Researcher: How does a nanobody grip a surface where oily side chains lie beside charges of both signs? That is the problem at this site on indole-3-glycerol-phosphate synthase from an unclassified Sulfurovum.

The target, possibly a single domain, is: MKIFGHPWIESKKFYRVYNIEEIQAVEVGGIALLEPLVESIELAKYCFKHSIEYVIPVGTIKEAIFANELGATYMICKEESGFMIQPIAQHYLFDTQLLVLISDEKEIAKLALQGMDGVVFADVIQ

The starting nanobody is: QVQLVESGGGLVQVGGSLRLSCVVSGSFTSINNTGWYRQAPGKRREMVADILSTDLYLYAGSVKGRFTISRDNAKKTSYLQMNNVKPEDTGVYYCRLGGGSLYWGQGTQVTVSS

Structure prediction before any mutation:
């Protein structure tokens, strides 16, 4: 299980970006966060073509499938969405990993038992 | 073309409450992707509360359980409800709007006094 934004685990920061110039500014020291998916298609294609890591919020199985096909490194969701999405990601062997947004580290063990790829705390999002 | 105006800042006593408002005007799609950031003197701007796409509500650990972000699309307004304020909450509060570009307001000062 991956962990982003916990004090014990060094992790890259997620930087919100809205154009190619901002993506290029993030590339070395962090991970680009693209949002929303429907307005980020061209930026997602740019990142994928140039092997640039990015993360994108998803709320449905459909969005998760598109995020994986568009080459996202990570996708972020609510816990309840994670229960629906993770089995699909496992079944189709997604390269894109699913991160569940949590506010309490007690959730780590629970989500690990459910087979989630990772967790993310809000403090990592810039 | 897009303008964000914060209001509601001011002096508040430790343990008190304050509600910040951010009215959005001009040419924009929605306020679905809105947030509140703060900057103390000599420090970097930090996230306080934010709403990402798919209704992901983000709160900095230091404000969790005390602050609540909300929005009213009909009024084109973003809100930050600040409860049980602490001295470390002092700073200039900026609202943010996403959607094609990153837009910021001018900031509103919040000062927490003992």
């Amino acid at each position: 299980m991956k962990i982003f934004g916990h004090p014990w685990i060094e992790s890259k920061k997620f930087y919100r970006v809205y154009n190619i110039e901002e993506i290029q500014a993030v590339e070395v020291g962090g991970i680009a966060l693209l949002e929303p998916l429907v307005e980020s298609i061209e930026l997602a294609k740019y990142c994928f073509k140039h092997s640039i890591e990015y993360v994108i919020p998803v709320g449905t199985i459909k969005e998760a499938i598109f995020a994986n096909e568009l080459g996202a490194t990570y996708m972020i969701c609510k816990e309840e969405s994670g229960f629906m999405i993770q089995p699909i990601a496992q079944h189709y062997l997604f390269d894109t990993q699913l991160l569940v947004l949590i506010s309490d580290e007690k959730e780590i063990a629970k989500l690990a038992l459910q087979g989630m790829d990772g967790v993310v705390f809000a403090d990592v999002i810039q | 073309q897009v303008q964000l105006v914060e209001s509601g800042g001011g002096l508040v006593q430790v343990g008190g409450s304050l509600r910040l408002s951010c009215v959005v005007s001009g040419s924009f799609t929605s306020i679905n992707n809105t947030g509140w950031y703060r900057q103390a003197p000599g420090k970097r701007r930090e996230m306080v509360a934010d709403i990402l796409s798919t209704d992901l509500y983000l709160y900095a650990g230091s404000v969790k359980g005390r602050f609540t972000i909300s929005r009213d699309n009909a009024k084109k307004t973003s809100y930050l409800q600040m409860n049980n304020v602490k001295p470390e909450d002092t700073g200039v509060y900026y609202c943010r709007l996403g959607g094609g570009s990153l837009y910021w307001g001018q900031g509103t000062q919040v000062t927490v006094s003992s």

Modeller: The structures and all shifts in binding here come from computation, not experiment. Numbering is sequential along each chain, with no antibody scheme. Initially, the binder's CDR2 lays L52, T54, L56 and L58 across a largely nonpolar patch including the target's P57, L101 and I125. Binder D50 forms a salt bridge with target R16, and the backbone of binder S53 hydrogen-bonds to target E35.

Researcher: Call the best design so far the template, with every mutation on the binder. What do L52->N, S53->W and T54->Y do in CDR2?

Modeller: The mutant comes out far behind in the prediction and has no reliable placement. The original trio covered the target's E35, P36 and P57. Exchanging leucine for an amide while adding two big rings may spoil that fit.

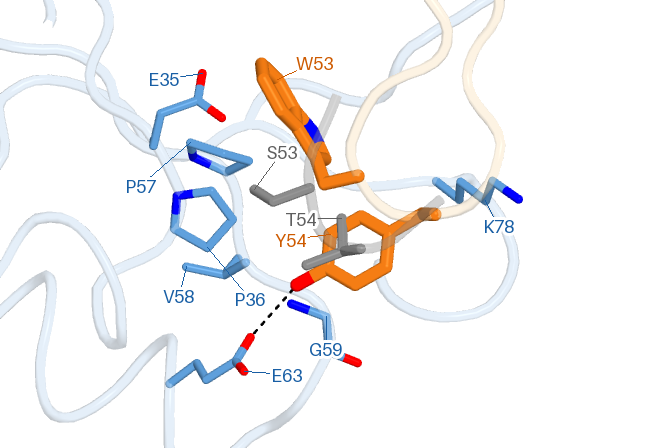
T54->Y and S53->W near target E35, P36 and P57, with old side chains gray, new ones orange and target residues blue. Throughout, dashed lines are the polar contacts of just the one model drawn; the description keeps to bonds found in a majority of the models.

Researcher: And S53->I with L56->R?

Modeller: This pair lands far behind, again with its position uncertain. L56 lay against the target's I76, C77, K78 and L101, plausibly a poor home for a positive charge, though the branched isoleucine could also be responsible.

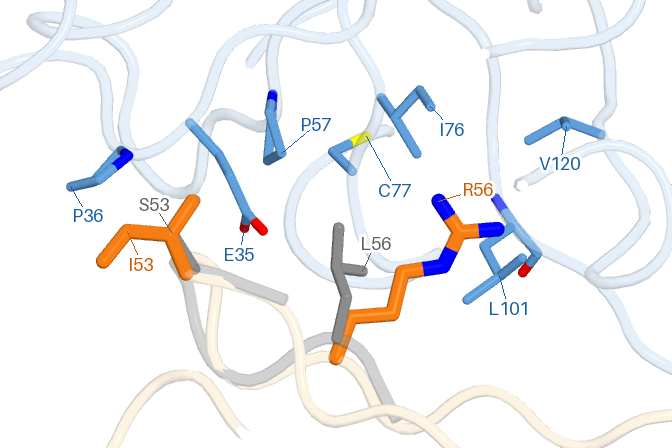
L56->R and S53->I, overlaid on the template's pose, near target E35, I76, C77 and L101.

Researcher: What about L52->M, plus S101->G in CDR3?

Modeller: It comes out ahead in the prediction and becomes the template. Methionine keeps leucine's contacts with the target's E35, P57 and I125, and trades R16 for L33. Binder S53 gains another hydrogen bond to E35. A longer, flexible chain may fit better, but glycine could contribute, although it only grazes target Y18, as serine did.

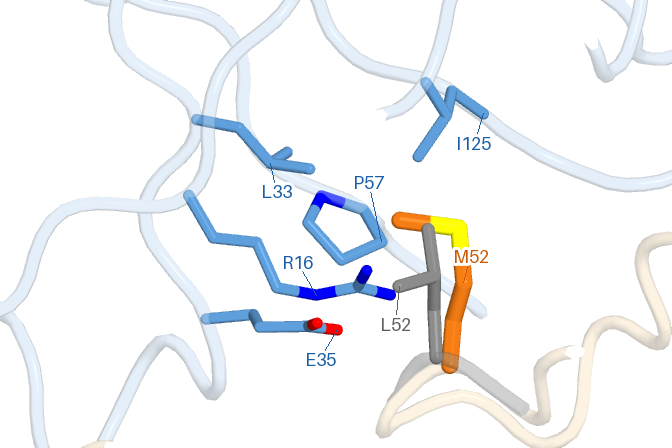
L52->M among target R16, L33, E35, P57 and I125.

Researcher: How do T29->S and I31->L in CDR1 fare with G99->T in CDR3?

Modeller: They pull ahead, and all three carry forward. S29 now brushes target E39, L31 makes no lasting contact, and T99 only skims target Y18. Binder N33 gains a hydrogen bond to Y18 and settles against target E35, while two hydrogen bonds elsewhere disappear. The benefit may be indirect, through loop shape.

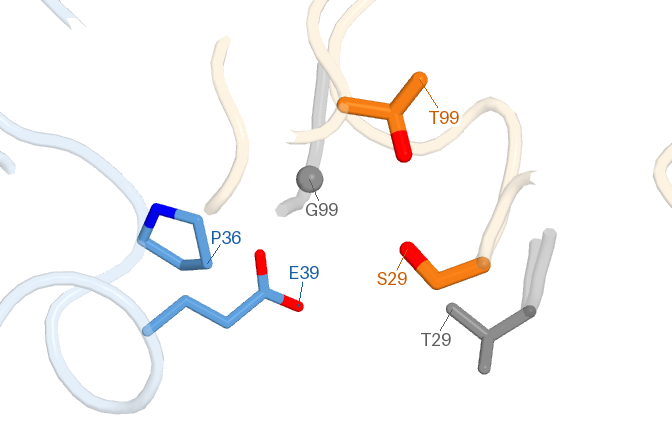
G99->T and T29->S near target P36 and E39.

Researcher: Suppose we take S29->K, L56->A and L58->P.

Modeller: The prediction puts that far behind. K29 stays peripheral, but alanine gives up leucine's hold on the target's C77 and K78 and scarcely reaches L101. Proline keeps the neighbours of L58 yet may distort the backbone, and binder S53 loses its backbone bond to target E35.

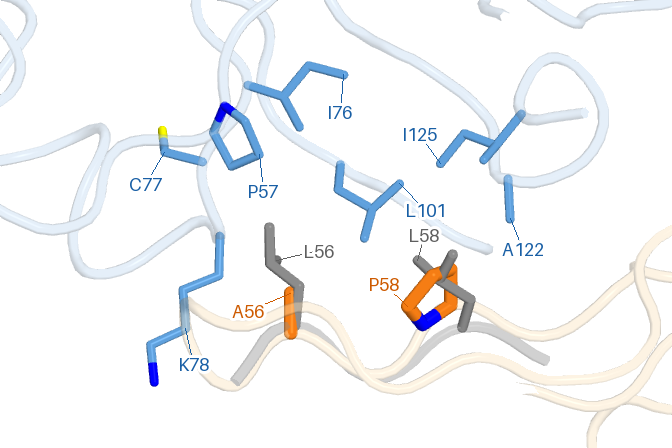
L58->P and L56->A near target C77, K78, L101, A122 and I125.

Researcher: What of N33->G, I51->K and R96->S, one in each CDR?

Modeller: That mutant falls far behind, with no dependable binding arrangement. Glycine cannot supply N33's hydrogen bonds to the target's Y18 and E35, and serine is much shorter than R96, which leaned on target R16. I51 hardly met the target, so lysine there might disturb the nanobody itself.

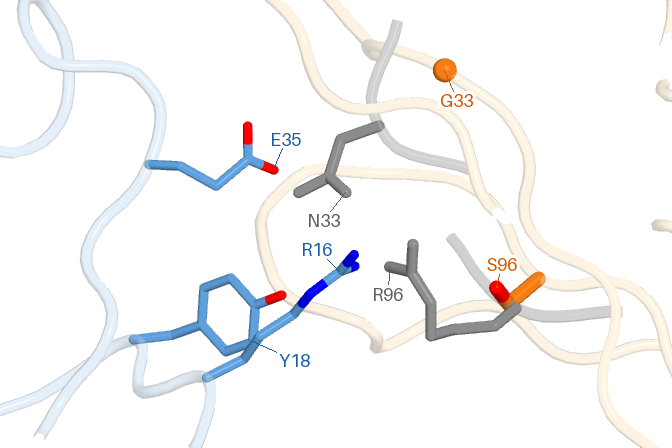
N33->G and R96->S near target R16, Y18 and E35.

Researcher: And two phenylalanines, T54->F and G101->F?

Modeller: They finish far behind. F54 adds the target's G59 and E63 to threonine's P57 and V58, while F101 remains marginal. Binder N33 and S53, however, lose hydrogen bonds to target Y18 and E35 respectively. The extra coverage apparently fails to compensate.

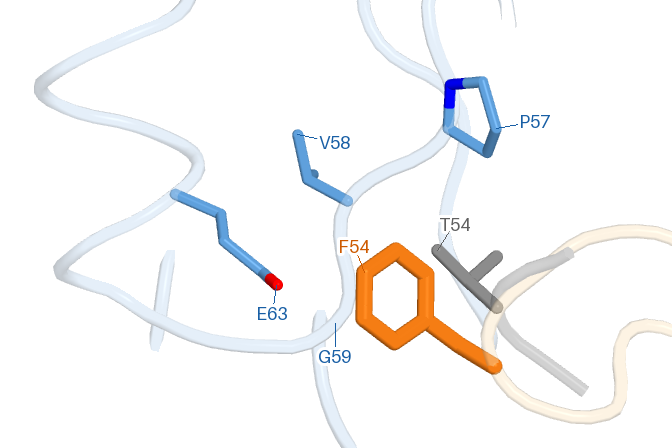
T54->F beside target P57, V58, G59 and E63.

Researcher: How about the conservative set S53->T, L56->V and L102->I?

Modeller: It comes out behind. Threonine preserves serine's bonds to target E35, but the shorter V56 loses the target's C77 and L101, and I102 in CDR3 loses target R16. Binder M52 also slips off target E35 and I125. Thinner packing is a likely cost.

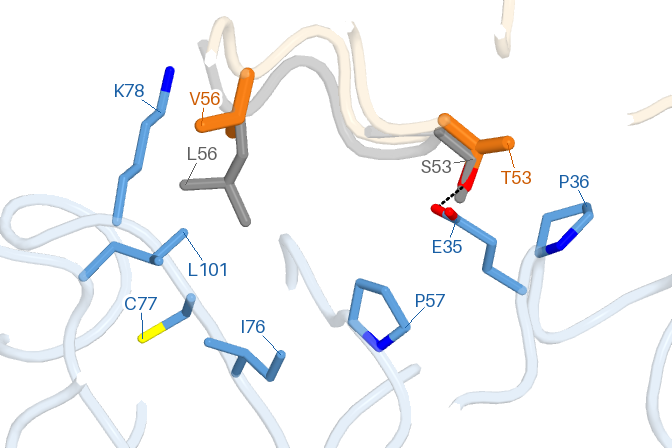
S53->T and L56->V near target E35, C77, K78 and L101.

Researcher: What happens with Y57->E in CDR2, and G98->P and G101->Y in CDR3?

Modeller: The result is far behind in the prediction. These positions have little target contact before or after, so direct interactions explain little. Replacing two glycines may constrain CDR3, and binder N33 does lose its bond to target Y18.

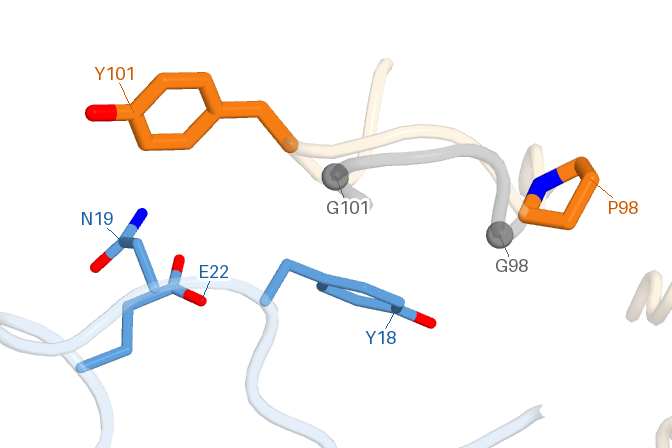
G98->P and G101->Y near target Y18, N19 and E22.

Researcher: And the reversal M52->L, alongside L102->M?

Modeller: It ends up behind. Leucine retains only target P57, dropping L33, E35 and I125, whereas M102 keeps the same target neighbours, R16 and Y18. That points toward methionine's reach mattering at 52, without isolating it.

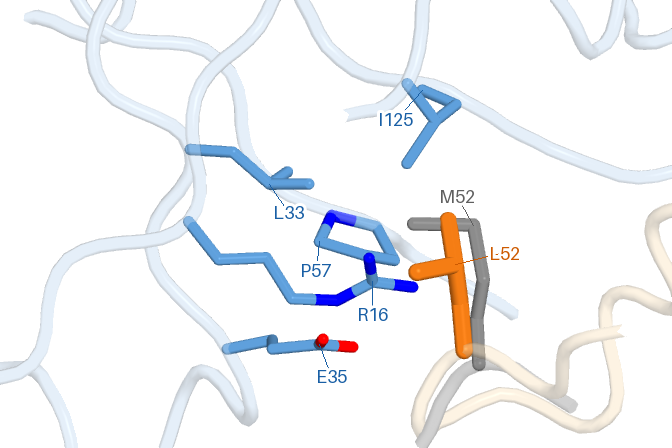
M52->L among target L33, E35, P57 and I125.

Researcher: What about three valines, L58->V, T99->V and G101->V?

Modeller: They come out far behind. V58 still meets the target's A122 and I125 but misses L101, and both CDR3 valines stay at the fringe. Binder N33 loses its bond to target E35 as well, so several small losses may add up.

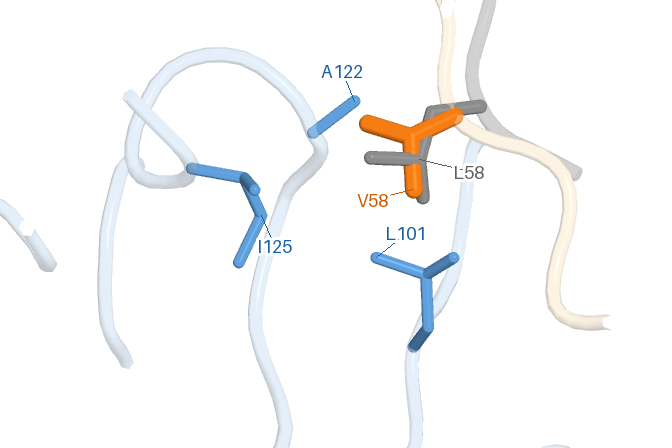
L58->V beside target L101, A122 and I125.

Researcher: How do the charges S29->D and L102->R fare?

Modeller: The prediction has them level, so the template stays. Arginine keeps leucine's contact with target Y18, bonds to the backbone of target R16 and forms a salt bridge with target E22. But D29 puts a negative charge near target E39, and binder N33 loses its Y18 bond. Gains and losses may cancel.

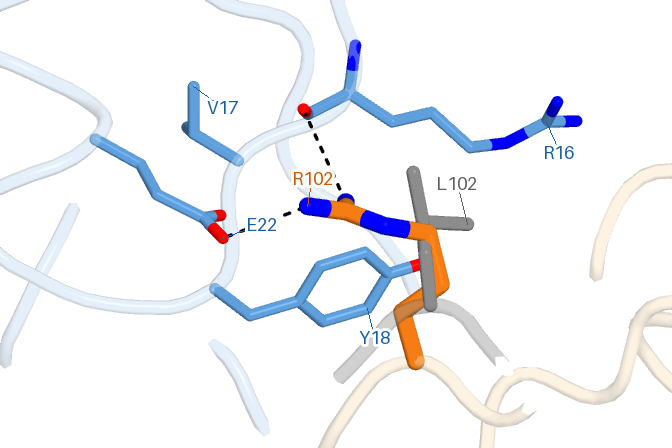
L102->R near target R16, Y18 and E22.

Researcher: And S53->A with G98->D?

Modeller: That drops far behind. Alanine keeps the backbone bond to target E35 but lacks the hydroxyl for the second. D98 presses against target Y18, which glycine only brushed, and binder N33 loses its bond there. Either mutation could be costly.

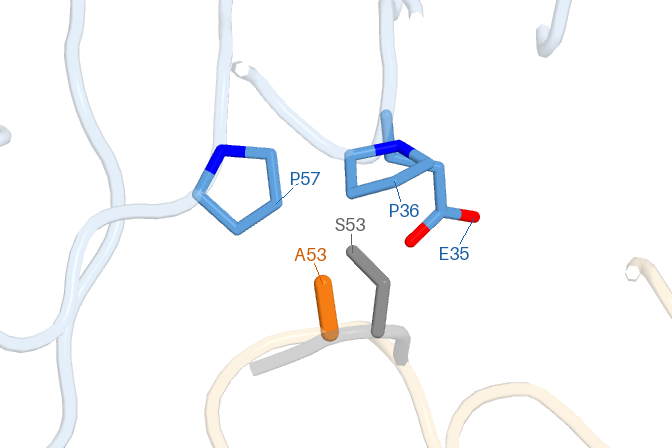
S53->A beside target E35, P36 and P57.

Researcher: What does N32->Y do alone in CDR1?

Modeller: It comes out ahead in the prediction and becomes the template. Neither side chain holds a steady target contact, but the neighbours engage: binder S29 hydrogen-bonds to target E39, binder L31 rests on target P36, and binder N33 lies against target R16. The ring may help organize the loop.

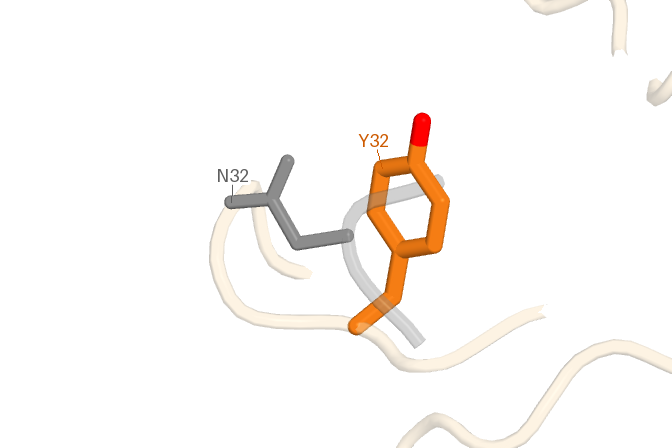
N32->Y, with no target residue close enough to draw.

Researcher: What about L58->H with L102->M?

Modeller: The pair slips behind. Histidine keeps the target's L101, A122 and I125, though its polar ring probably suits them less well. M102 adds target R16, yet binder L31 leaves target P36 and binder N33 loses its bond to target E35.

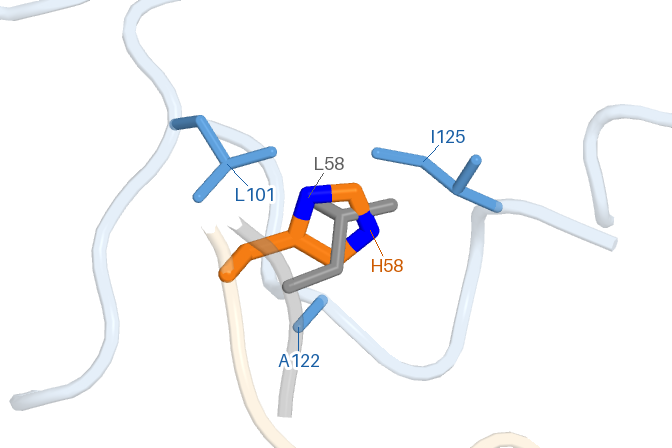
L58->H beside target L101, A122 and I125.

Researcher: And D50->E, L58->V and R96->M?

Modeller: Together they sit far behind. E50 preserves the salt bridge to target R16, but its longer chain brings negative charge near target E35. V58 keeps leucine's partners this time. M96 removes a like-charge pairing with R16 but also the contact itself, and binder N33 loses its bond to that arginine. Relieving one repulsion seems not to repay these changes.

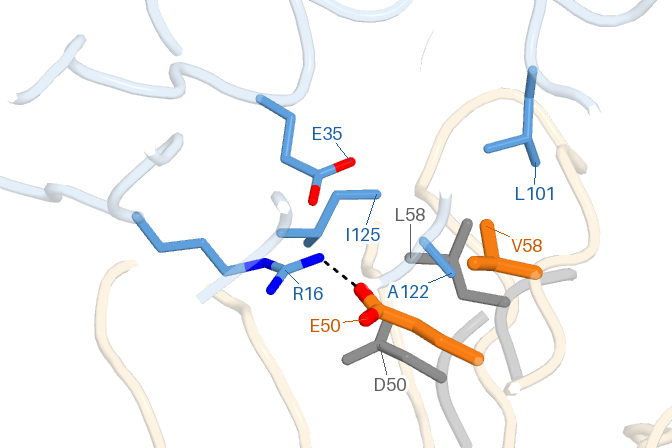
L58->V and D50->E near target R16, E35, L101, A122 and I125.

Researcher: How about Y57->G with G101->D?

Modeller: That mutant trails far behind. Position 57 only skims target L101 either way, though losing the ring might loosen CDR2. Aspartate at binder position 101 approaches target E22, where repulsion is plausible.

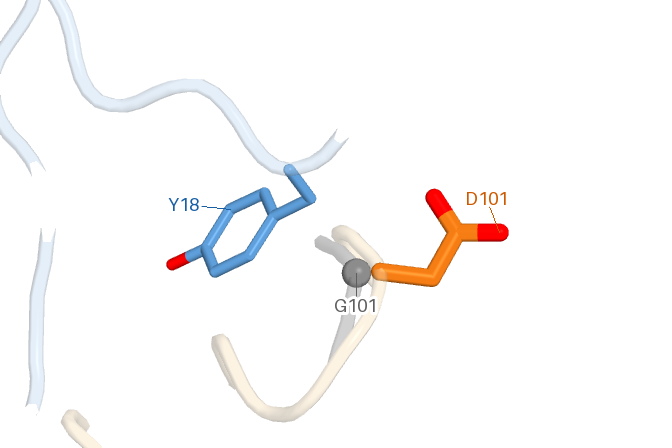
G101->D near target Y18.

Researcher: And L56->F by itself?

Modeller: It comes out even in the prediction, and leucine stays. The ring keeps target C77 and adds P57, I76 and K78, but gives up L101. Binder N33 loses its bond to target E35, and binder T54 leaves target V58. A larger hydrophobe seems tolerated without net benefit.

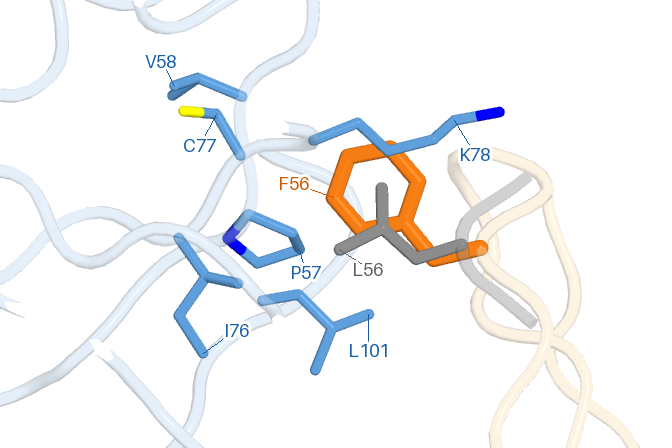
L56->F among target P57, I76, C77, K78 and L101.

Researcher: Which design is best overall, and what does this target want?

Modeller: The best carries T29->S, I31->L, N32->Y, L52->M, G99->T and S101->G. It comes out far ahead of the start in the prediction, with a confidently modelled interface.

Its sequence is: QVQLVESGGGLVQVGGSLRLSCVVSGSFSSLYNTGWYRQAPGKRREMVADIMSTDLYLYAGSVKGRFTISRDNAKKTSYLQMNNVKPEDTGVYYCRLGTGGLYWGQGTQVTVSS

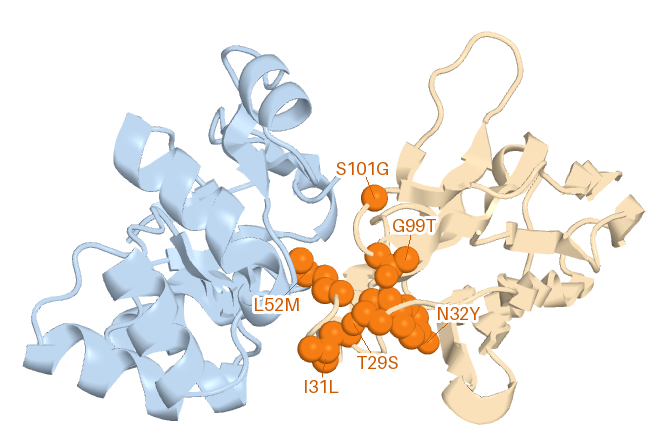
The whole final complex, with the target pale blue, the binder pale orange and side chains that differ from the start as orange spheres.

Modeller: The predictions favor a hydrophobic CDR2 core: flexible methionine at binder 52 reaching target L33 and I125, leucine or phenylalanine at 56 against target C77, and leucine at 58 over target L101, A122 and I125. Around it they favor compact polar binder residues: D50 for target R16, S53 for target E35, and N33 linking target R16, Y18 and E35. Binder R96 stays against R16 despite their shared charge, and Y32 appears to help CDR1 indirectly.

They lean against shrinking binder 56 or 58, putting big rings at 53 or 54, replacing the glycines at 98 and 101, and bringing acids near target E22 or E35. Most of those mutations came in groups, so each individual warning remains an inference.